Side-chain substitutions in a minibinder against a DUF86 domain-containing protein

The target was a DUF86 domain-containing protein from Chloroflexota: MPHNEQAQSYLWDMREAAREITGFMRGIKFHEFEKNKMLRSAVERQLLIIGEAAVHISPQYRNQRPEIAWINLIGFRNVLAHEYGETLLNRVWLAATVSVPELLAGLLKLLPDDEK

The starting minibinder, which served as the first parent, was: SRRARRRARRKRVFLTLMDFILENIPLSEEQRRELREAVREEIKTGTSEALIRWLEKNLSPRQAESQKEILAAV

Predicted starting complex, target first:
């Protein structure tokens, strides 16, 4: 019971960050993303929030929810910390346009927000 | 040289796309083998045609489009 309540708070944080990214990226093409450092910084910050929240969810809970790519989400913090330039640009673009929409869909199934 | 730098850049892009797919998208063993071969051939030839065909065959339209947008910028 306590683990589920604590996990829900971190899951909520992840969902809100994913929603922020989705909003930032609405209508954005790669050329626009490539030239907009402020947008990229905002997306990177939200991706960091997702990874930090995910790492606070217990390994026991994470193992029960394999539909969420926990290792990739948590590991993306290393990409944000150590990659730069075009490689970072491309990885952040793919995370924002591919991984985050899939994460958001998975989080909506896990949270009681179906009632909202 | 400029040519060598452009070739190196293209290689890095192809490898970045491959690594993302292998790390983040569930694939059969055959799909994984096909992806690696397509990237290897594109690095040799300098074209994106085989990789684009693989993306369109194996990924959702949205996933493939995100990848293709990067390739178009190379």

All structures and binding changes described here were predicted by computation, not observed in experiments.

The first variant placed leucine at both Thr16, in binder helix 1, and Ile70, in helix 4. Thr16 had grazed target Thr87, Asn90 and Arg91, while Ile70 had rested against target Phe30, Asn90, Trp93 and Leu94. In predicted binding, the variant was impaired. Leu16 settled against Asn90, but Leu70 did not reach Trp93, and binder Glu69 shifted its packing from target Phe30 to Lys29. Isoleucine's shape may have suited this largely hydrophobic patch better, although neither substitution was tested alone.

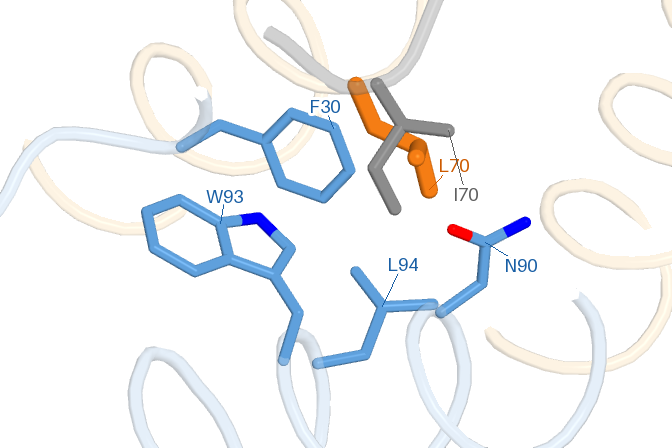
Leucine (orange) in place of Ile70 (gray), with target Phe30, Asn90, Trp93 and Leu94 (blue). Each close-up shows one of several predicted models, with close polar atoms joined by dashes; the discussion ignores those that don't recur across predictions.

Next came glycine in place of Asn24, a helix 1 residue that had hydrogen-bonded to target Asn72. When modeled, this substitution appeared to impair binding severely, and no reliable complex emerged. Glycine removed the polar side chain, and its flexibility may also have loosened the helix.

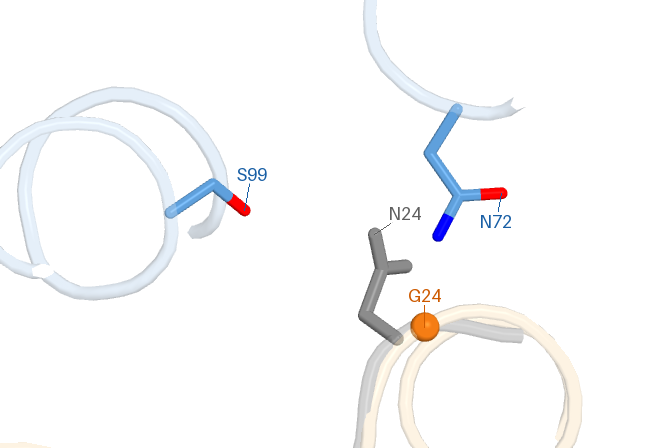
Glycine in place of Asn24, with target Asn72 and Ser99.

Binder Leu17, also in helix 1, had only brushed target Leu94. With tryptophan in its place, predicted binding was greatly diminished. The binder could not be placed with confidence, perhaps because the bulky indole ring found too little room.

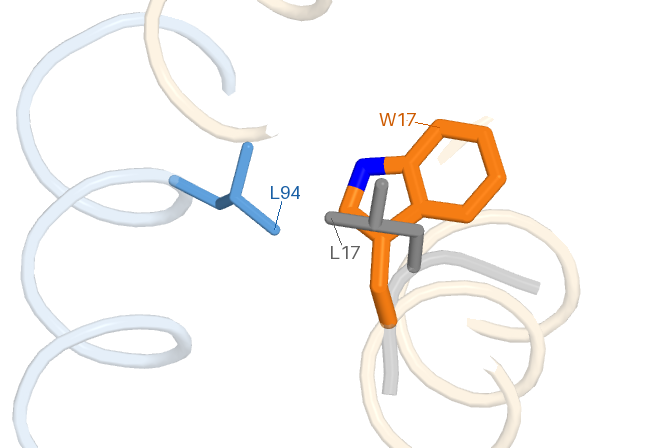
Tryptophan in place of Leu17, overlaid on the parent's pose beside target Leu94.

A variant with leucine in place of Val74 altered the binder's C-terminal residue, which had no lasting contact with the target. It was predicted to be the stronger binder and became the parent. Leu74 likewise made no stable contact, and binder Gln63 lost its packing against target Val98, so the contacts did not explain the gain.

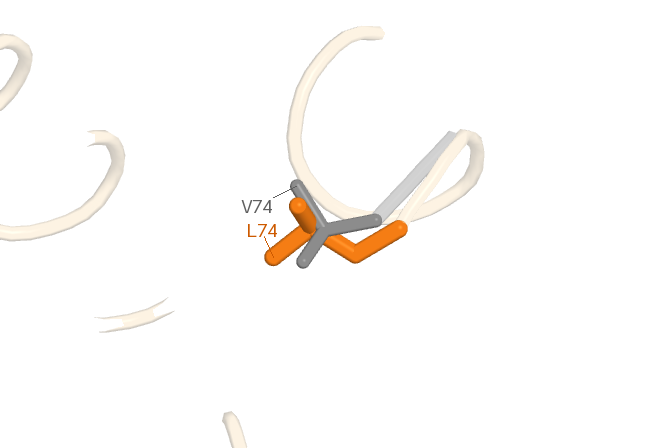
Leucine in place of Val74, with no target residue close enough to draw.

Alanine was then put in place of Arg62, a helix 4 residue in slight contact with target Thr97 and Pro101. The substitution strongly disfavored binding in the model. Ala62 did not engage the target, although binder Gln63 regained Val98. Arginine's reach or charge may have mattered more than its light contacts suggested.

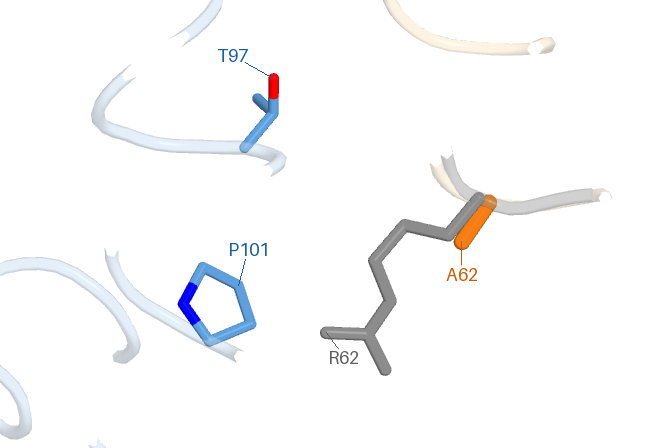
Alanine in place of Arg62, with target Thr97 and Pro101.

Another variant combined tyrosine in place of Trp54, in helix 3, with serine in place of Ala73, in helix 4. Trp54 had made no stable target contact, whereas Ala73 had leaned on target Phe30. In computed binding, the variant was badly impaired. Ser73 met target His31 instead, and among other shifts binder Phe20 traded target Val98 for Arg91, while binder Glu23 lost its backbone hydrogen bond with target Asn72. Such scattered changes suggested that the helices had moved, possibly because Trp54 had supported the fold.

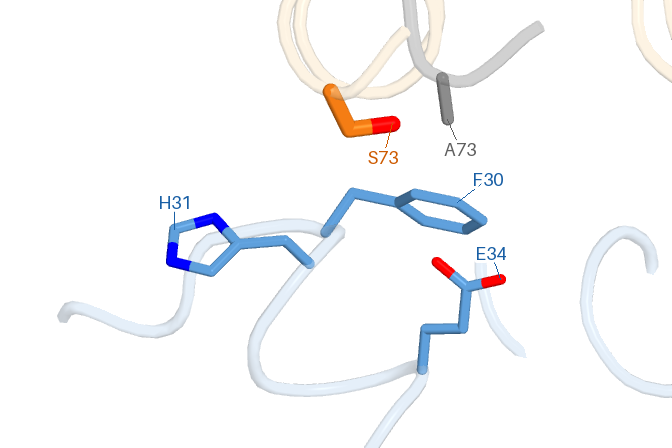
Serine in place of Ala73, with target Phe30, His31 and Glu34.

Serine in place of Thr16 was paired with glutamine in place of Phe20, both in helix 1. Thr16 had skimmed target Thr87, Asn90 and Arg91, and Phe20 had covered target Leu94 and Val98. When modeled, the pair appeared to weaken binding greatly. No dependable pose remained. A polar amide would be a poor partner for those aliphatic side chains, though the serine may have contributed.

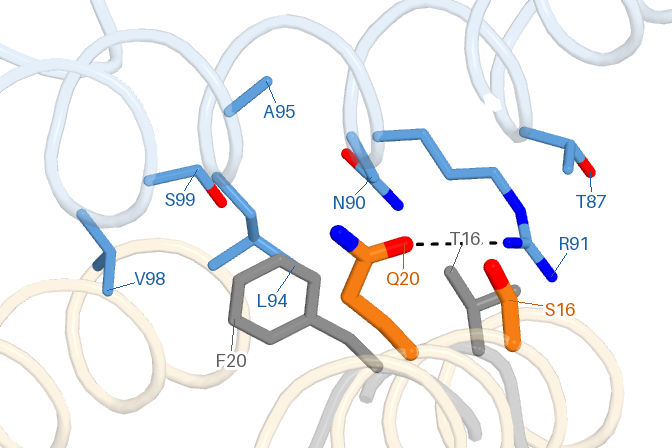
Glutamine in place of Phe20 and serine in place of Thr16, with target residues including Thr87, Asn90, Arg91, Leu94 and Val98.

Leucine in place of Phe20 changed only the ring that had lain on target Leu94 and Val98. In its presence, predicted binding was sharply diminished, and the binder's position became uncertain. Hydrophobic character alone seemed insufficient here, and the site probably needed the broad aromatic surface.

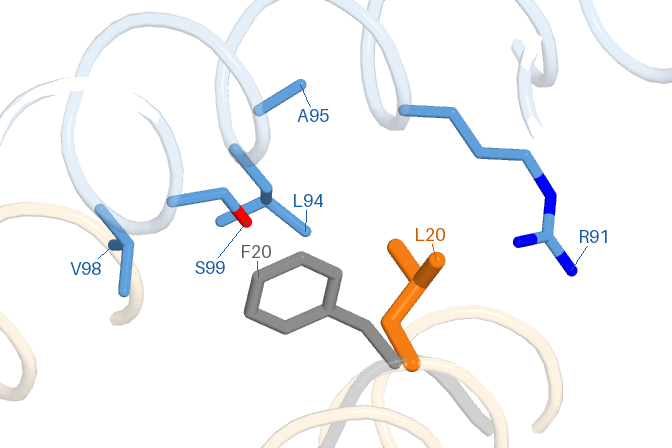
Leucine in place of Phe20, overlaid on the parent's pose with target Arg91, Leu94, Ala95, Val98 and Ser99.

A variant with tyrosine in place of Arg62 returned to the binder's glancing contact with target Thr97 and Pro101. It was predicted to be much the weaker binder and had no well-defined pose. Since neither a small side chain nor a large aromatic one could stand in, a flexible, positively charged group was the likely requirement.

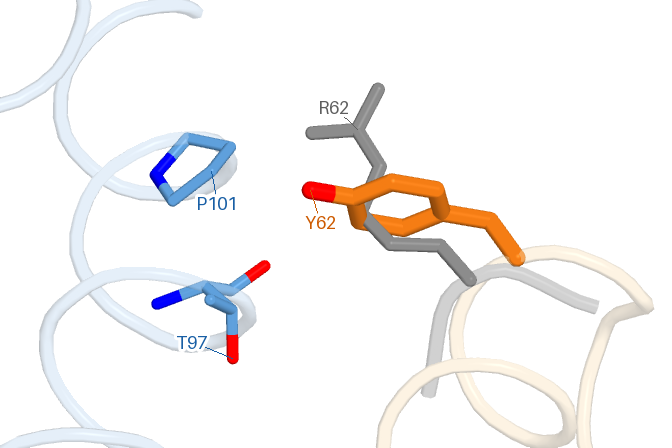
Tyrosine in place of Arg62, overlaid on the parent's pose with target Thr97 and Pro101.

Glutamate in place of Arg9, in helix 1, came together with glycine in place of Gln67, in helix 4. Arg9 had formed a salt bridge with target Glu86, and Gln67 had lain against target Leu94. The pair heavily disfavored modeled binding, leaving no trustworthy complex. Repulsion from Glu86 was one plausible cause, and lost packing or helix stability at Gly67 was another.

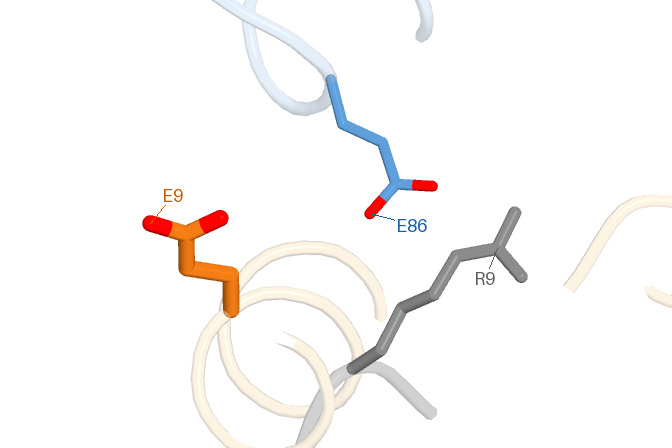
Glutamate in place of Arg9, overlaid on the parent's pose beside target Glu86.

The following variant carried lysine in place of Met18, in helix 1, and serine in place of Glu42, in helix 2. Neither original residue had consistently touched the target. In predicted binding, the variant was improved, and both substitutions joined Leu74 in the parent. The new residues made no stable contacts either, though binder Gln63 again met target Val98. The binder's added net positive charge might have suited the target's glutamates, but the contacts offered little explanation.

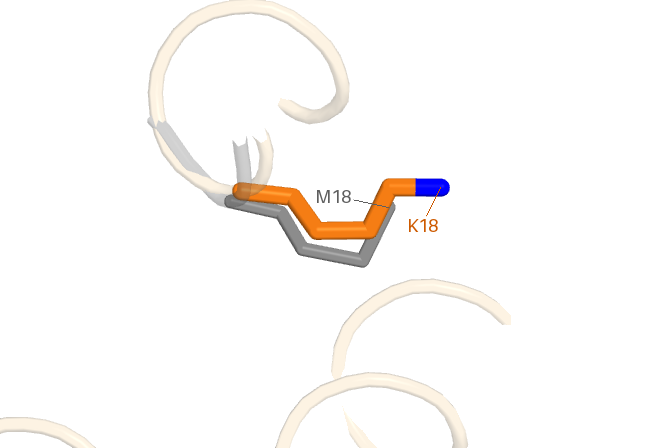
Lysine in place of Met18, with no target residue close enough to draw.

Threonine was next modeled in place of Ser60, a binder loop residue without a regular partner on the target. It appeared to leave binding essentially unaffected, and the parent was retained. Thr60 found no partner either, consistent with a conservative exchange outside the interface.

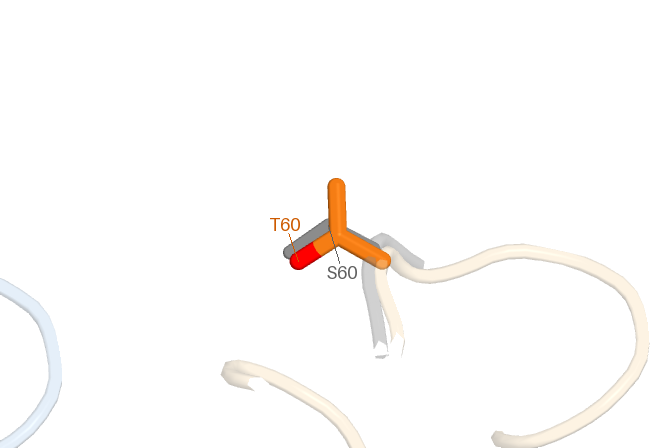
Threonine in place of Ser60, with no target residue in view.

Helix 4 then received leucine in place of Ser66 and methionine in place of Ile70. Ser66 had hydrogen-bonded with target Trp93 and Thr97, and Ile70 had contacted target Phe30, Asn90, Trp93 and Leu94. With these substitutions, computed binding was greatly diminished. Leu66 touched the same partners without the hydrogen bonds, while Met70 kept only Phe30 and Trp93. New salt bridges, from binder Arg9 to target Glu34 and from binder Arg12 to target Glu86, apparently could not offset the poorer fit.

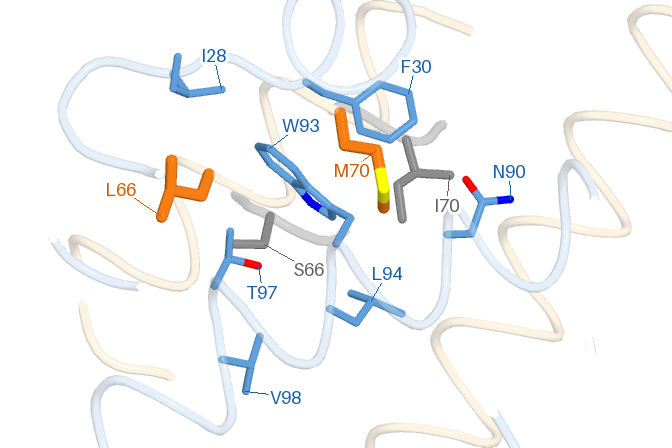
Leucine in place of Ser66 and methionine in place of Ile70, with target residues including Phe30, Asn90, Trp93, Leu94 and Thr97.

Leucine in place of Ser66 was also combined with asparagine in place of Arg9, altering the residues that had bonded with target Trp93 and Thr97 and with target Glu86, respectively. This variant was predicted to be a far weaker binder than the parent, and no convincing pose was found. Both Leu66 variants had thus fared poorly, hinting at a need for serine's small polar side chain, although neutral asparagine could not have preserved the salt bridge either.

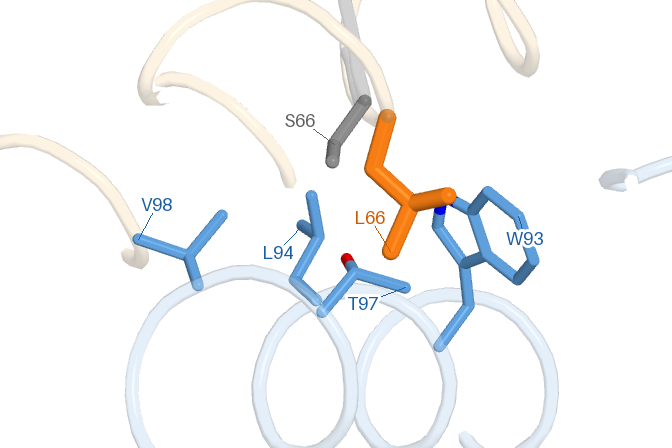
Leucine in place of Ser66, overlaid on the parent's pose with target Trp93, Leu94, Thr97 and Val98.

Phenylalanine in place of Gln67 was paired with serine in place of Ala73, at helix 4 positions that had contacted target Leu94 and Phe30, respectively. Together they favored predicted binding and were carried forward. Phe67 spanned target Leu94 and Val98, and Ser73 stayed on Phe30. Binder Leu17 and Phe20 gained packing against target Leu94 and Ala95, respectively, while binder Asn24 lost its hydrogen bond to Asn72 and binder Gln63 left Val98. Fuller burial of the hydrophobic patch was a likely reason for the gain, though neither substitution was isolated. Serine's acceptance here also cast suspicion on Tyr54 in the earlier pairing.

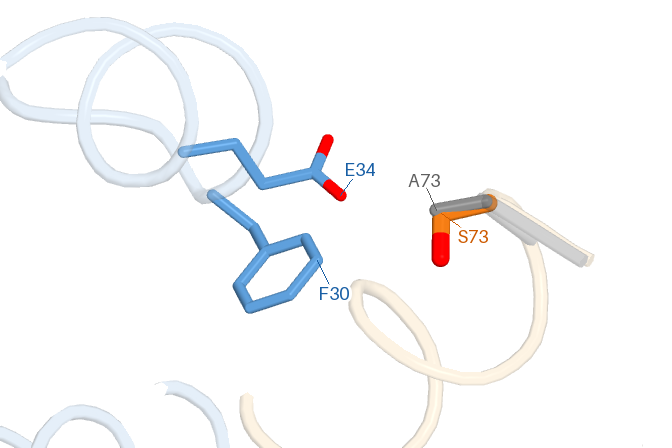
Serine in place of Ala73, with target Phe30 and Glu34.

Leucine was then put in place of both Phe20 and Phe67. These binder rings had shared target Leu94 and Val98, with Phe20 also reaching Ala95. In modeled binding, the variant was severely impaired, and its placement was unresolved. The smaller side chains probably covered the patch poorly, but Leu20 alone had already been damaging, so the effect of Leu67 remained unknown.

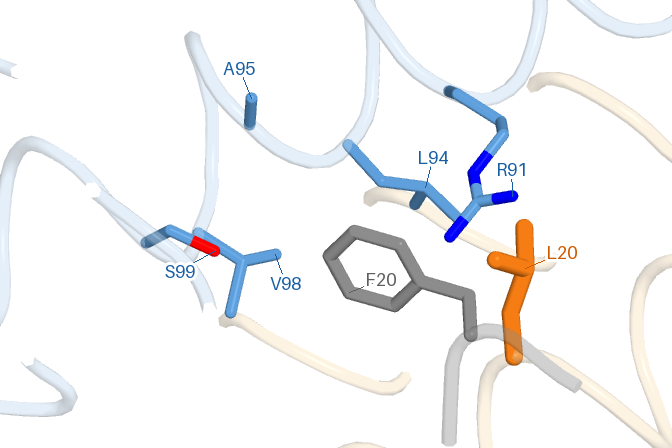
Leucine in place of Phe20, with target Arg91, Leu94, Ala95, Val98 and Ser99.

The best design, predicted to bind far better than the starting minibinder, carried Lys18, Ser42, Phe67, Ser73 and Leu74: SRRARRRARRKRVFLTLKDFILENIPLSEEQRRELREAVRESIKTGTSEALIRWLEKNLSPRQAESFKEILASL

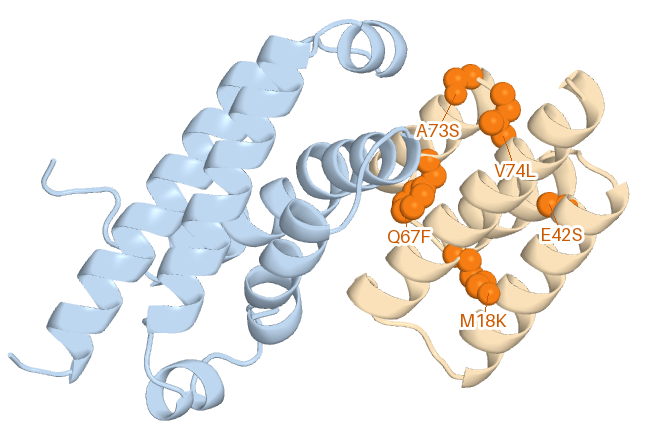
The final complex, with the target pale blue, the binder pale orange and the substituted side chains as orange spheres.

Overall, the predictions favored a binder whose helices 1 and 4 covered the target's hydrophobic surface. Aromatic Phe20 and Phe67 lay over target Leu94 and Val98, flanked by the moderately sized Leu17, while branched Ile70 fitted among target Phe30, Asn90, Trp93 and Leu94. Among the binder's polar residues, small Ser66 hydrogen-bonded with target Trp93 and Thr97, and Glu69 with the backbone of target Phe30. Complementary charges completed the interface, pairing binder Arg9 and Arg12 with target Glu86, binder Glu23 with target Arg91, and binder Arg62 with target Glu102. In the final complex, Arg62 also hydrogen-bonded to the backbone of target Thr97.

The predictions disfavored a smaller side chain at binder position 20, a bulky ring at 17, glycine at 24 and loss of arginine at 62. On the less certain evidence of paired substitutions, they also argued against replacing the binder's Arg9, Trp54, Ser66 or Ile70.